The starting design is an 84-residue minibinder that lays two helices against its target, a DUF4145 domain-containing protein from Planctomycetaceae.

Target sequence: MEIANNILIAALDDMRGGYLVGMKELVEAEIFSDFMDQAEELYSKGYHPAAAVVAGCVLEDALRKLCEQQSKIELRDKPKLSWMNDRLKEHDIYNMLTHKKITANAELRNKAAHGEWEEFDKDDVKEMMSSINTFMQKHFG

Starting design: MSSRRSRSSGSSSESLFERFENMREEYKEYKKEQAIEFQGRIIKRFFDDIIEDDDDDDEDKKKTKLQVLLILLLIFFVFYLRSQ

Folding the sequences together gives this model.
């Protein structure tokens, strides 16, 4: 009567627990992808500074998430992007080339957010978004 | 929806179809909550930058930060409307 049912119910509960963990990771990736799509829409409509701000915010939140996954990194209350970038490179989550790309993308986001729009062009933002998409695929894809 | 409730005497059992539909609904609600939380973190970050900047910021820099915050709020509000 109950032993086979209990084994089946326990297996279904285990699958539900595994589904929930997989669901959270999948939703995280979908959220980043959805907002990168929004950045690409803004870019295509001629709003490349707004696209850079949105894409840079996705990158920053992705760095925060990577830091949270590392038990060796003690995340500050309000971590700066540069601090997180340094910690992730320091702990070999990615290499110096990636660190330099992120530093450049962070600078571009800051210029866009501060109205310094004469210091970059549409091609810079296109390269930034492509670089961020590649980074996201590697670490969240 | 725990299996322990399904095992208790005489209570109705949840079909596999119902469990599957409940998982789909949990997915949709979780995604909605996470999108709102993502937007909230961004808005809070820019709001904190406006409030917690030191006294050396000039009025033009403060205006630019406020304008960026308002643009982000508008973008997120439009995104919210389109997701309804």
């Amino acid at each position: 009567m109950e032993i086979a049912n209990n084994i089946l119910i326990a297996a279904l509960d285990d699958m539900r627990g595994g589904y929930l963990v997989g669901m959270k990771e999948l939703v995280e990736a979908e959220i980043f992808s959805d907002f990168m799509d929004q950045a690409e829409e803004l870019y295509s409509k001629g709003y490349h500074p707004a696209a850079a701000v949105v894409a840079g915010c996705v990158l920053e939140d992705a760095l925060r998430k990577l830091c949270e996954q590392q038990s060796k990194i003690e995340l500050r209350d309000k971590p700066k992007l540069s601090w997180m970038n340094d910690r992730l490179k320091e702990h070999d989550i990615y290499n110096m080339l990636t660190h330099k790309k992120i530093t450049a993308n962070a600078e571009l986001r800051n210029k866009a957010a501060h109205g310094e729009w004469e210091e970059f062009d549409k091609d810079d933002v296109k390269e930034m978004m492509s670089s961020i998409n590649t980074f996201m695929q590697k670490h969240f894809g | 929806m725990s299996s322990r409730r399904s095992r208790s005497s005489g209570s109705s059992s949840e079909s596999l179809f119902e469990r599957f539909e409940n998982m789909r609904e949990e997915y949709k609600e979780y995604k909605k909550e996470q999108a709102i939380e993502f937007q909230g973190r961004i808005i809070k970050r820019f709001f904190d930058d406006i409030i917690e900047d030191d006294d050396d910021d000039d009025e033009d820099k403060k205006k630019t930060k406020l304008q960026v915050l308002l643009i982000l709020l508008l973008i997120f509000f439009v995104f919210y409307l389109r997701s309804q």

The binder's first helix runs from target L12, past a hydrophobic patch around V27, I31 and F35, to the acidic E60 and D61. Its second helix returns across target H114, V53 and Q38. Every structure and binding effect described here is computed, not measured. Each mutant is made from and compared with the reference, the best design up to that point, and mutated positions always belong to the binder.

## Position 35

The first mutation is A to T at position 35, where alanine only grazes target I31 and F35. It is computed to be favorable, and the mutant becomes the reference. Threonine rests against target F35, so its extra bulk probably fills a small gap.

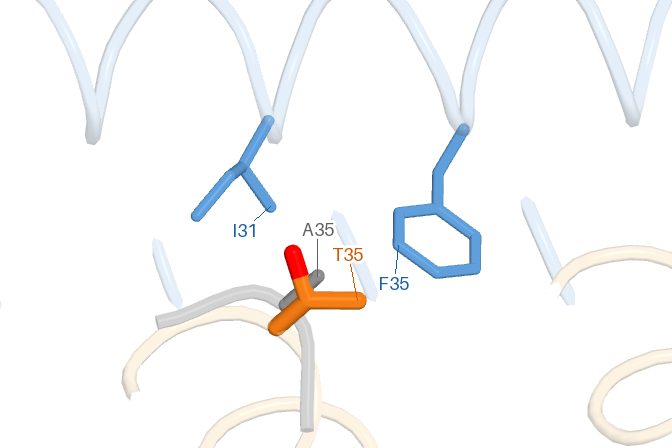
A to T at position 35, with the old side chain in gray, the new in orange, and target I31 and F35 in blue. These views use one predicted model apiece and draw its polar contacts as dashes; the description keeps to bonds found in a majority of the models.

## Positions 26 and 82

This mutant combines E to Q at position 26 with R to V at position 82. E26 brushes target R16, Y19 and M23, while R82 forms a salt bridge with target E41. The modelled interaction gets weaker, and neither mutation is kept. Q26 only skims target M23, and V82 has no stable partner. The lost salt bridge is a plausible cause, though it is not isolated.

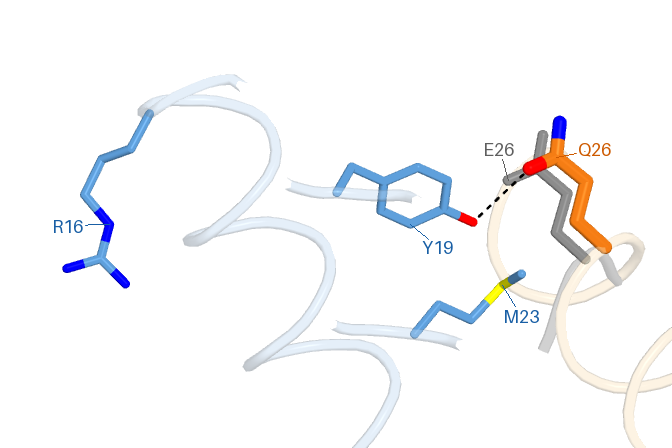
E to Q at position 26, beside target R16, Y19 and M23.

## Positions 27 and 76

Y to H at position 27 accompanies F to E at position 76. Y27 lies against target M23 and V27 and hydrogen-bonds to E30; F76 contacts target F35. The pair is predicted to destabilize the complex and is dropped. H27 keeps most of the tyrosine's contacts, whereas E76 leaves F35 and merely grazes target Q38. A carboxylate may suit this hydrophobic spot poorly, but either mutation could be responsible.

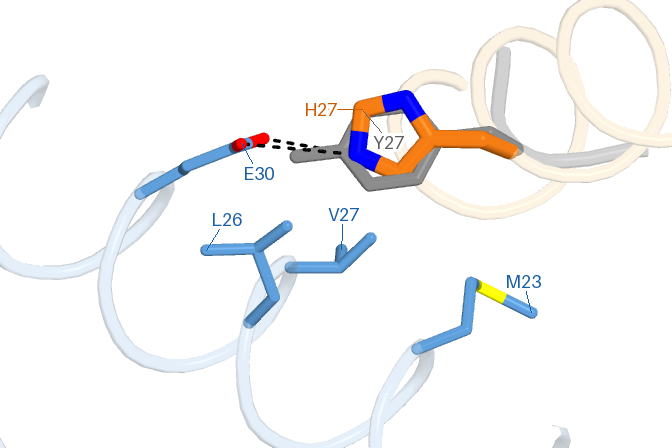
Y to H at position 27, with target M23, L26, V27 and E30.

## Position 41

R to T at position 41 replaces an arginine that pairs with target D61 while lying near the like-charged target R64. The mutation is predicted to be very harmful, so arginine stays. Threonine makes no lasting contact, suggesting that the salt bridge outweighs any repulsion from R64.

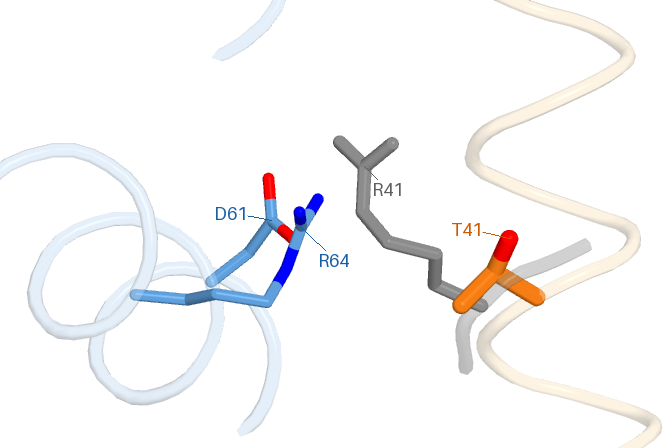
R to T at position 41, near target D61 and R64.

## Position 38

F to L at position 38 alters a residue that touches target I31, F32, F35, V58 and D61. It is expected to enhance affinity and is carried forward. Leucine retains F32, F35 and D61, and binder R19 regains a salt bridge to target D13. The compact, branched side chain may fit more comfortably than the ring, despite reaching less of the target.

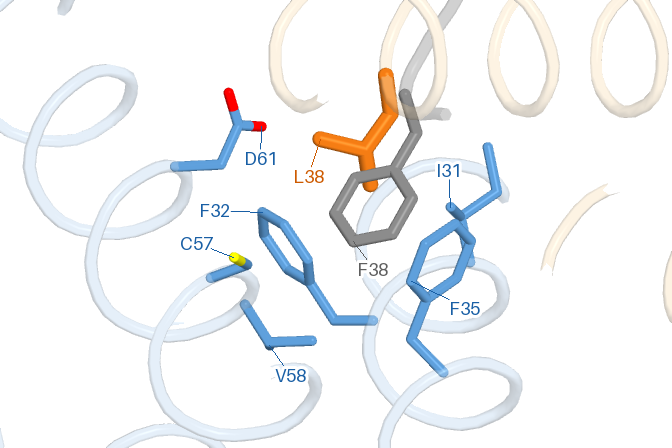
F to L at position 38, among target I31, F32, F35, C57, V58 and D61.

## Position 49

In the reference, D49 has no consistent target contact. D to A at position 49 is computed to be strongly unfavorable and is discarded. Alanine settles against target A113 and H114, while binder L38 loses target F32. These contacts do not readily explain so large an effect.

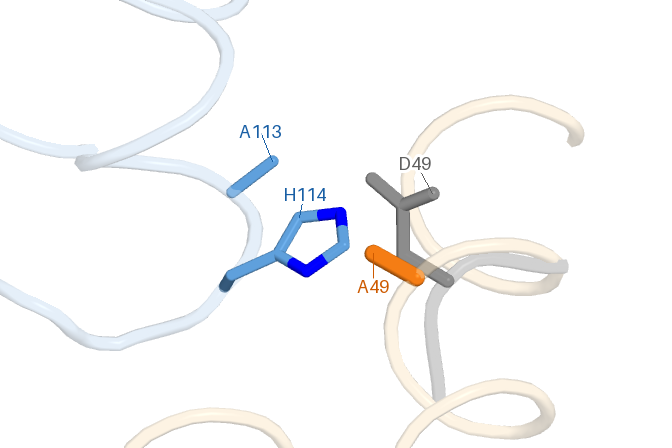
D to A at position 49, by target A113 and H114, with the old binder overlaid on the new pose.

## Positions 16 and 48

L to F at position 16 is paired with D to Q at position 48. L16 sits against target L8 and L12, and D48 forms a salt bridge with target K78. The modelled interaction gets much weaker, leaving the reference unchanged. Neither new residue holds a contact, so the cost may come from lost hydrophobic packing, the lost charge pair, or both.

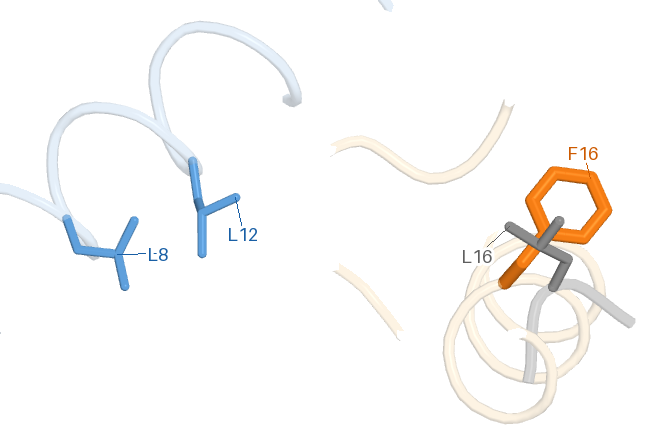
L to F at position 16, with target L8 and L12.

## Position 65

K to A at position 65 changes a lysine that leans on target H114. The mutation is expected to reduce affinity and is not retained. Alanine scarcely reaches target A113 and H114, which suggests that lysine's long aliphatic stem supplies useful packing.

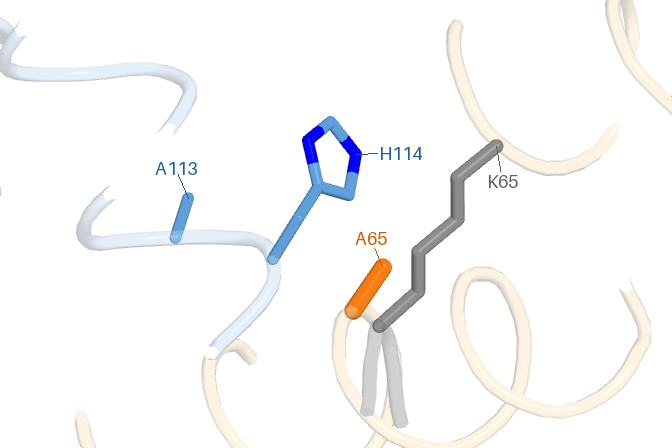
K to A at position 65, beside target A113 and H114.

## Positions 27 and 31

Here Y to L at position 27 joins K to Y at position 31. Y27 contacts target M23, V27 and E30; K31 lies across target V27 and I31 and forms salt bridges with E30 and D34. Together the mutations are predicted to be harmful, and the reference stands. The pose shifts, with L27 moving to target L20, M23 and K24, and Y31 hydrogen-bonding to D34. That bond may be a poor substitute for the original polar network.

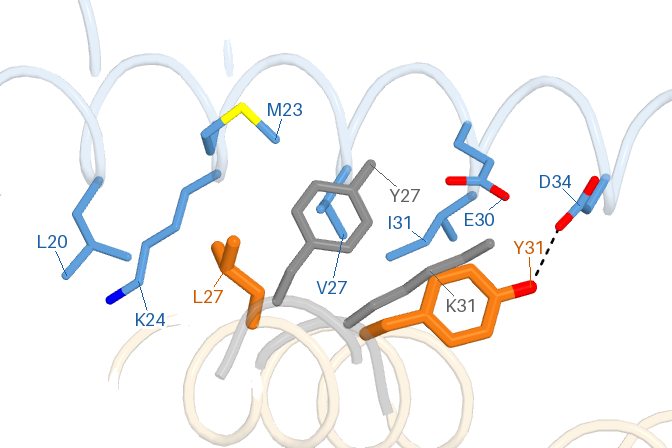
Y to L at position 27 and K to Y at position 31, with target L20, M23, K24, V27, E30, I31 and D34.

## Position 79

F to W at position 79 enlarges a ring that rests on target Q38. It is predicted to be harmless but brings no clear gain, so phenylalanine remains. Tryptophan also reaches target D34 and F35, an addition perhaps offset by contacts lost elsewhere.

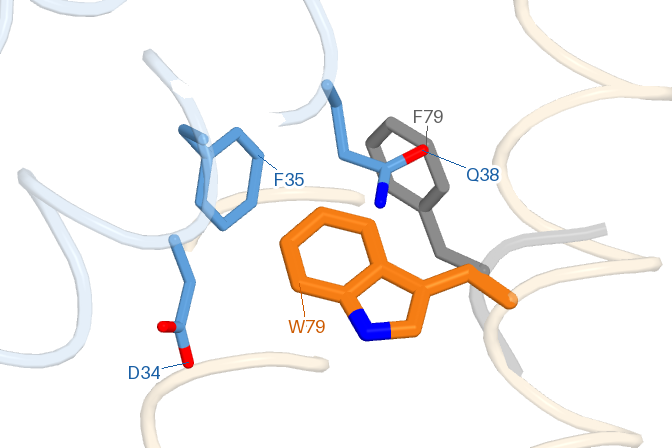
F to W at position 79, next to target D34, F35 and Q38.

## Position 38 revisited

L to M at position 38 replaces the leucine touching target F32, F35 and D61. This is predicted to destabilize the complex greatly, and leucine is retained. Methionine keeps F35 and picks up target V58, but loses F32 and D61. Since leucine also outperforms phenylalanine, shape seems to matter more here than hydrophobicity alone.

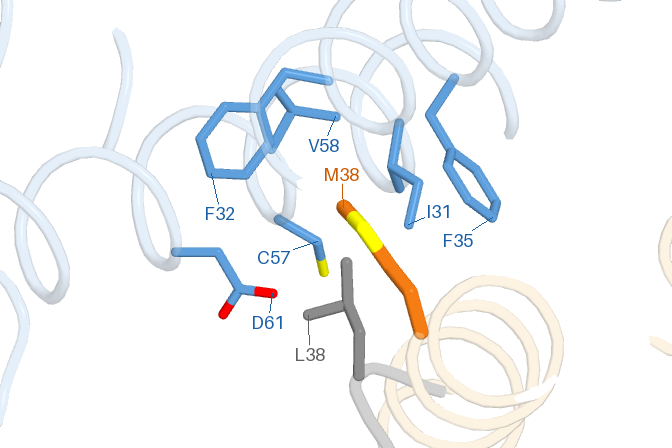
L to M at position 38, among target I31, F32, F35, C57, V58 and D61.

## Positions 64 and 78

T to K at position 64 comes with V to L at position 78. T64 touches target H114, while V78 has no regular partner. The modelled interaction gets stronger, and both mutations enter the reference. K64 stretches over target G115 and W117 to form a salt bridge with E118; L78 remains uninvolved. Lysine's reach and charge offer a likely explanation, although neither mutation is tested alone.

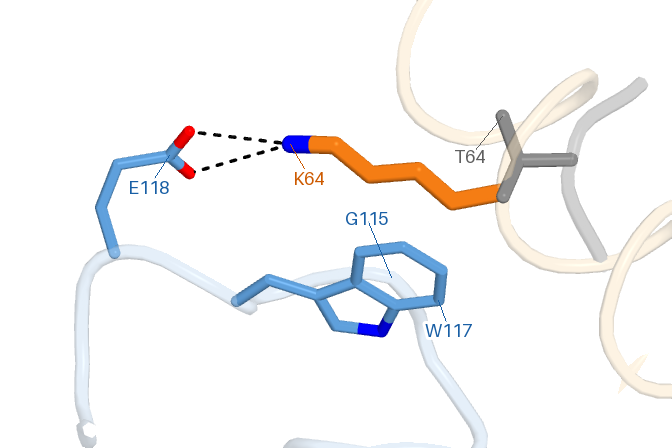
T to K at position 64, with target G115, W117 and E118 and the old binder superposed on the new pose.

## Position 67

Q to K at position 67 changes a glutamine in marginal contact with target W117. The result is computed to be unfavorable, so glutamine stays. Lysine finds no stable partner and no other contact changes, leaving the cause unclear.

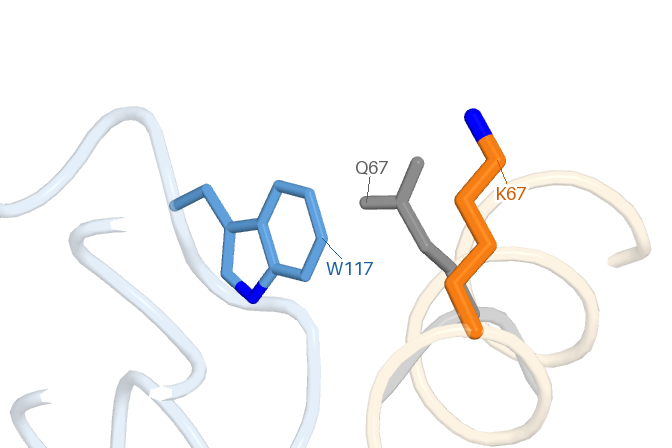
Q to K at position 67, near target W117.

## Positions 65 and 76

K to Y at position 65 and F to L at position 76 replace residues that lie against target H114 and F35, respectively. The combination is expected to reduce affinity sharply and is set aside. Neither new side chain engages the target, the pose shifts, and binder K64 leaves target G115 and W117. Losing support at both sites may unseat the second helix.

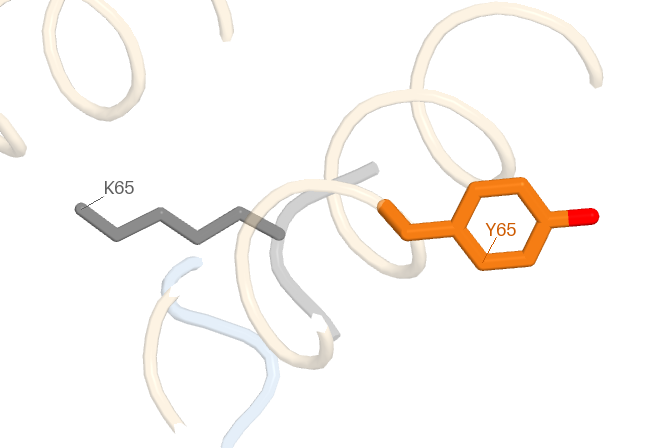
K to Y at position 65, with the old binder overlaid on the new pose and no target residue close enough to draw.

## Positions 3 and 46

S to F at position 3 is combined with F to V at position 46. S3 lies in a loop without lasting target contact, and F46 touches target A113. The mutant is predicted to stabilize the complex and becomes the reference. F3 remains free and V46 only brushes target V53, but binder Q34 gains target I31, and binder F79 gains target D34 and Q38. The helices may settle differently around a smaller side chain, though neither mutation can be credited separately.

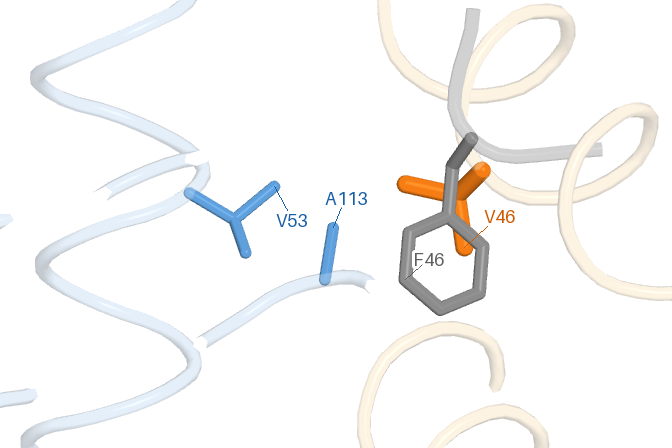
F to V at position 46, with target V53 and A113.

## Positions 26 and 65

This mutant carries E to V at position 26 and K to H at position 65. E26 skims target Y19, L20 and M23, and K65 rests on target H114. The modelled interaction gets weaker, and both are dropped. V26 meets target L12, while H65 keeps H114 and hydrogen-bonds to the backbone of target A113. Losses elsewhere, including binder M23's backbone hydrogen bond to target Y19, may outweigh these gains.

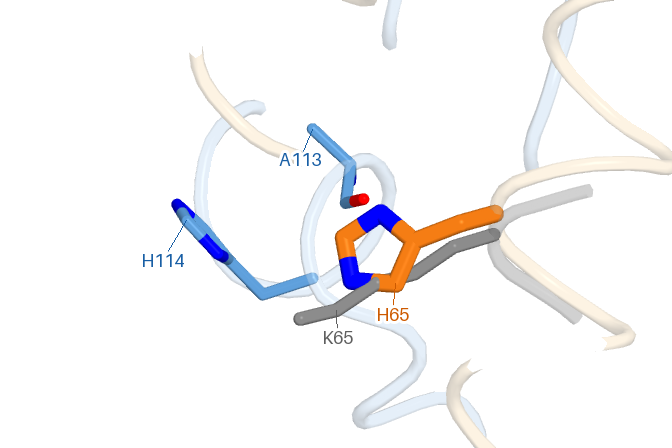
K to H at position 65, beside target A113 and H114.

## Positions 30 and 75

Y to L at position 30 accompanies I to L at position 75. Y30 covers target M23, K24 and V27, and I75 meets target Q38, E41 and L42. The pair is computed to be roughly neutral and is not adopted. L30 gives up M23 and L75 gives up E41, but the remaining packing apparently suffices.

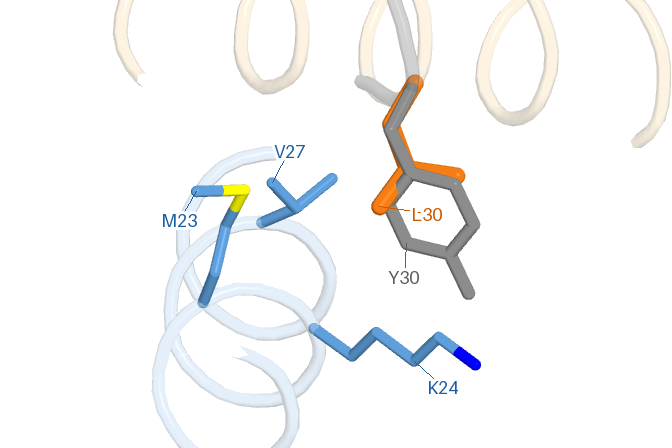
Y to L at position 30, with target M23, K24 and V27.

## The resulting design

The best design overall carries S to F at position 3, A to T at 35, F to L at 38, F to V at 46, T to K at 64 and V to L at 78. Its modelled interaction is much stronger than that of the starting design, and its interface is predicted with confidence.

Final design: MSFRRSRSSGSSSESLFERFENMREEYKEYKKEQTIELQGRIIKRVFDDIIEDDDDDDEDKKKKKLQVLLILLLIFFLFYLRSQ

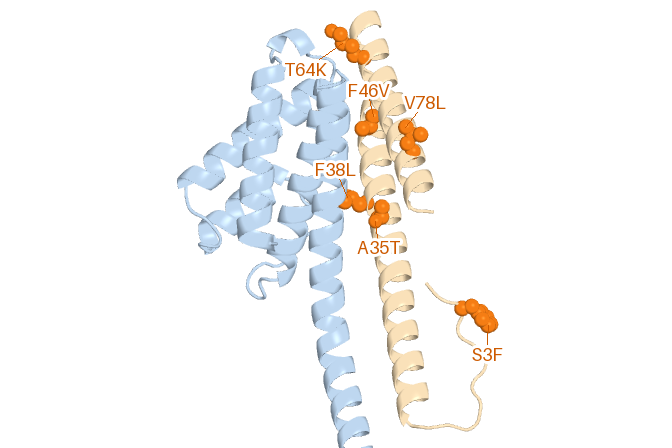
The final complex, with the target in pale blue, the binder in pale orange and the mutated side chains as orange spheres.

The predictions favor a close-fitting core around target F35, formed by binder T35, L38, Q39, I42 and F76. Threonine is preferred to alanine at position 35, and leucine to phenylalanine or methionine at 38. More bulk is no guarantee of benefit: tryptophan at 79 adds contacts without a predicted gain, and the best design has valine at 46.

Around this core, they favor long, positive side chains facing the target's acids: binder K31 at target E30 and D34, R41 at D61, R45 at E60, and R82 at E41. Only R41 is tested alone, and threonine there carries a large predicted penalty. Against target H114 to W117, lysine is favored at binder positions 64 and 65, apparently for its reach.

The predictions argue against alanine at binder positions 49 or 65 and lysine at 67. More tentatively, since the evidence comes from paired mutations, they favor preserving the binder's aromatic Y27 and F76, along with L16, E26 and D48.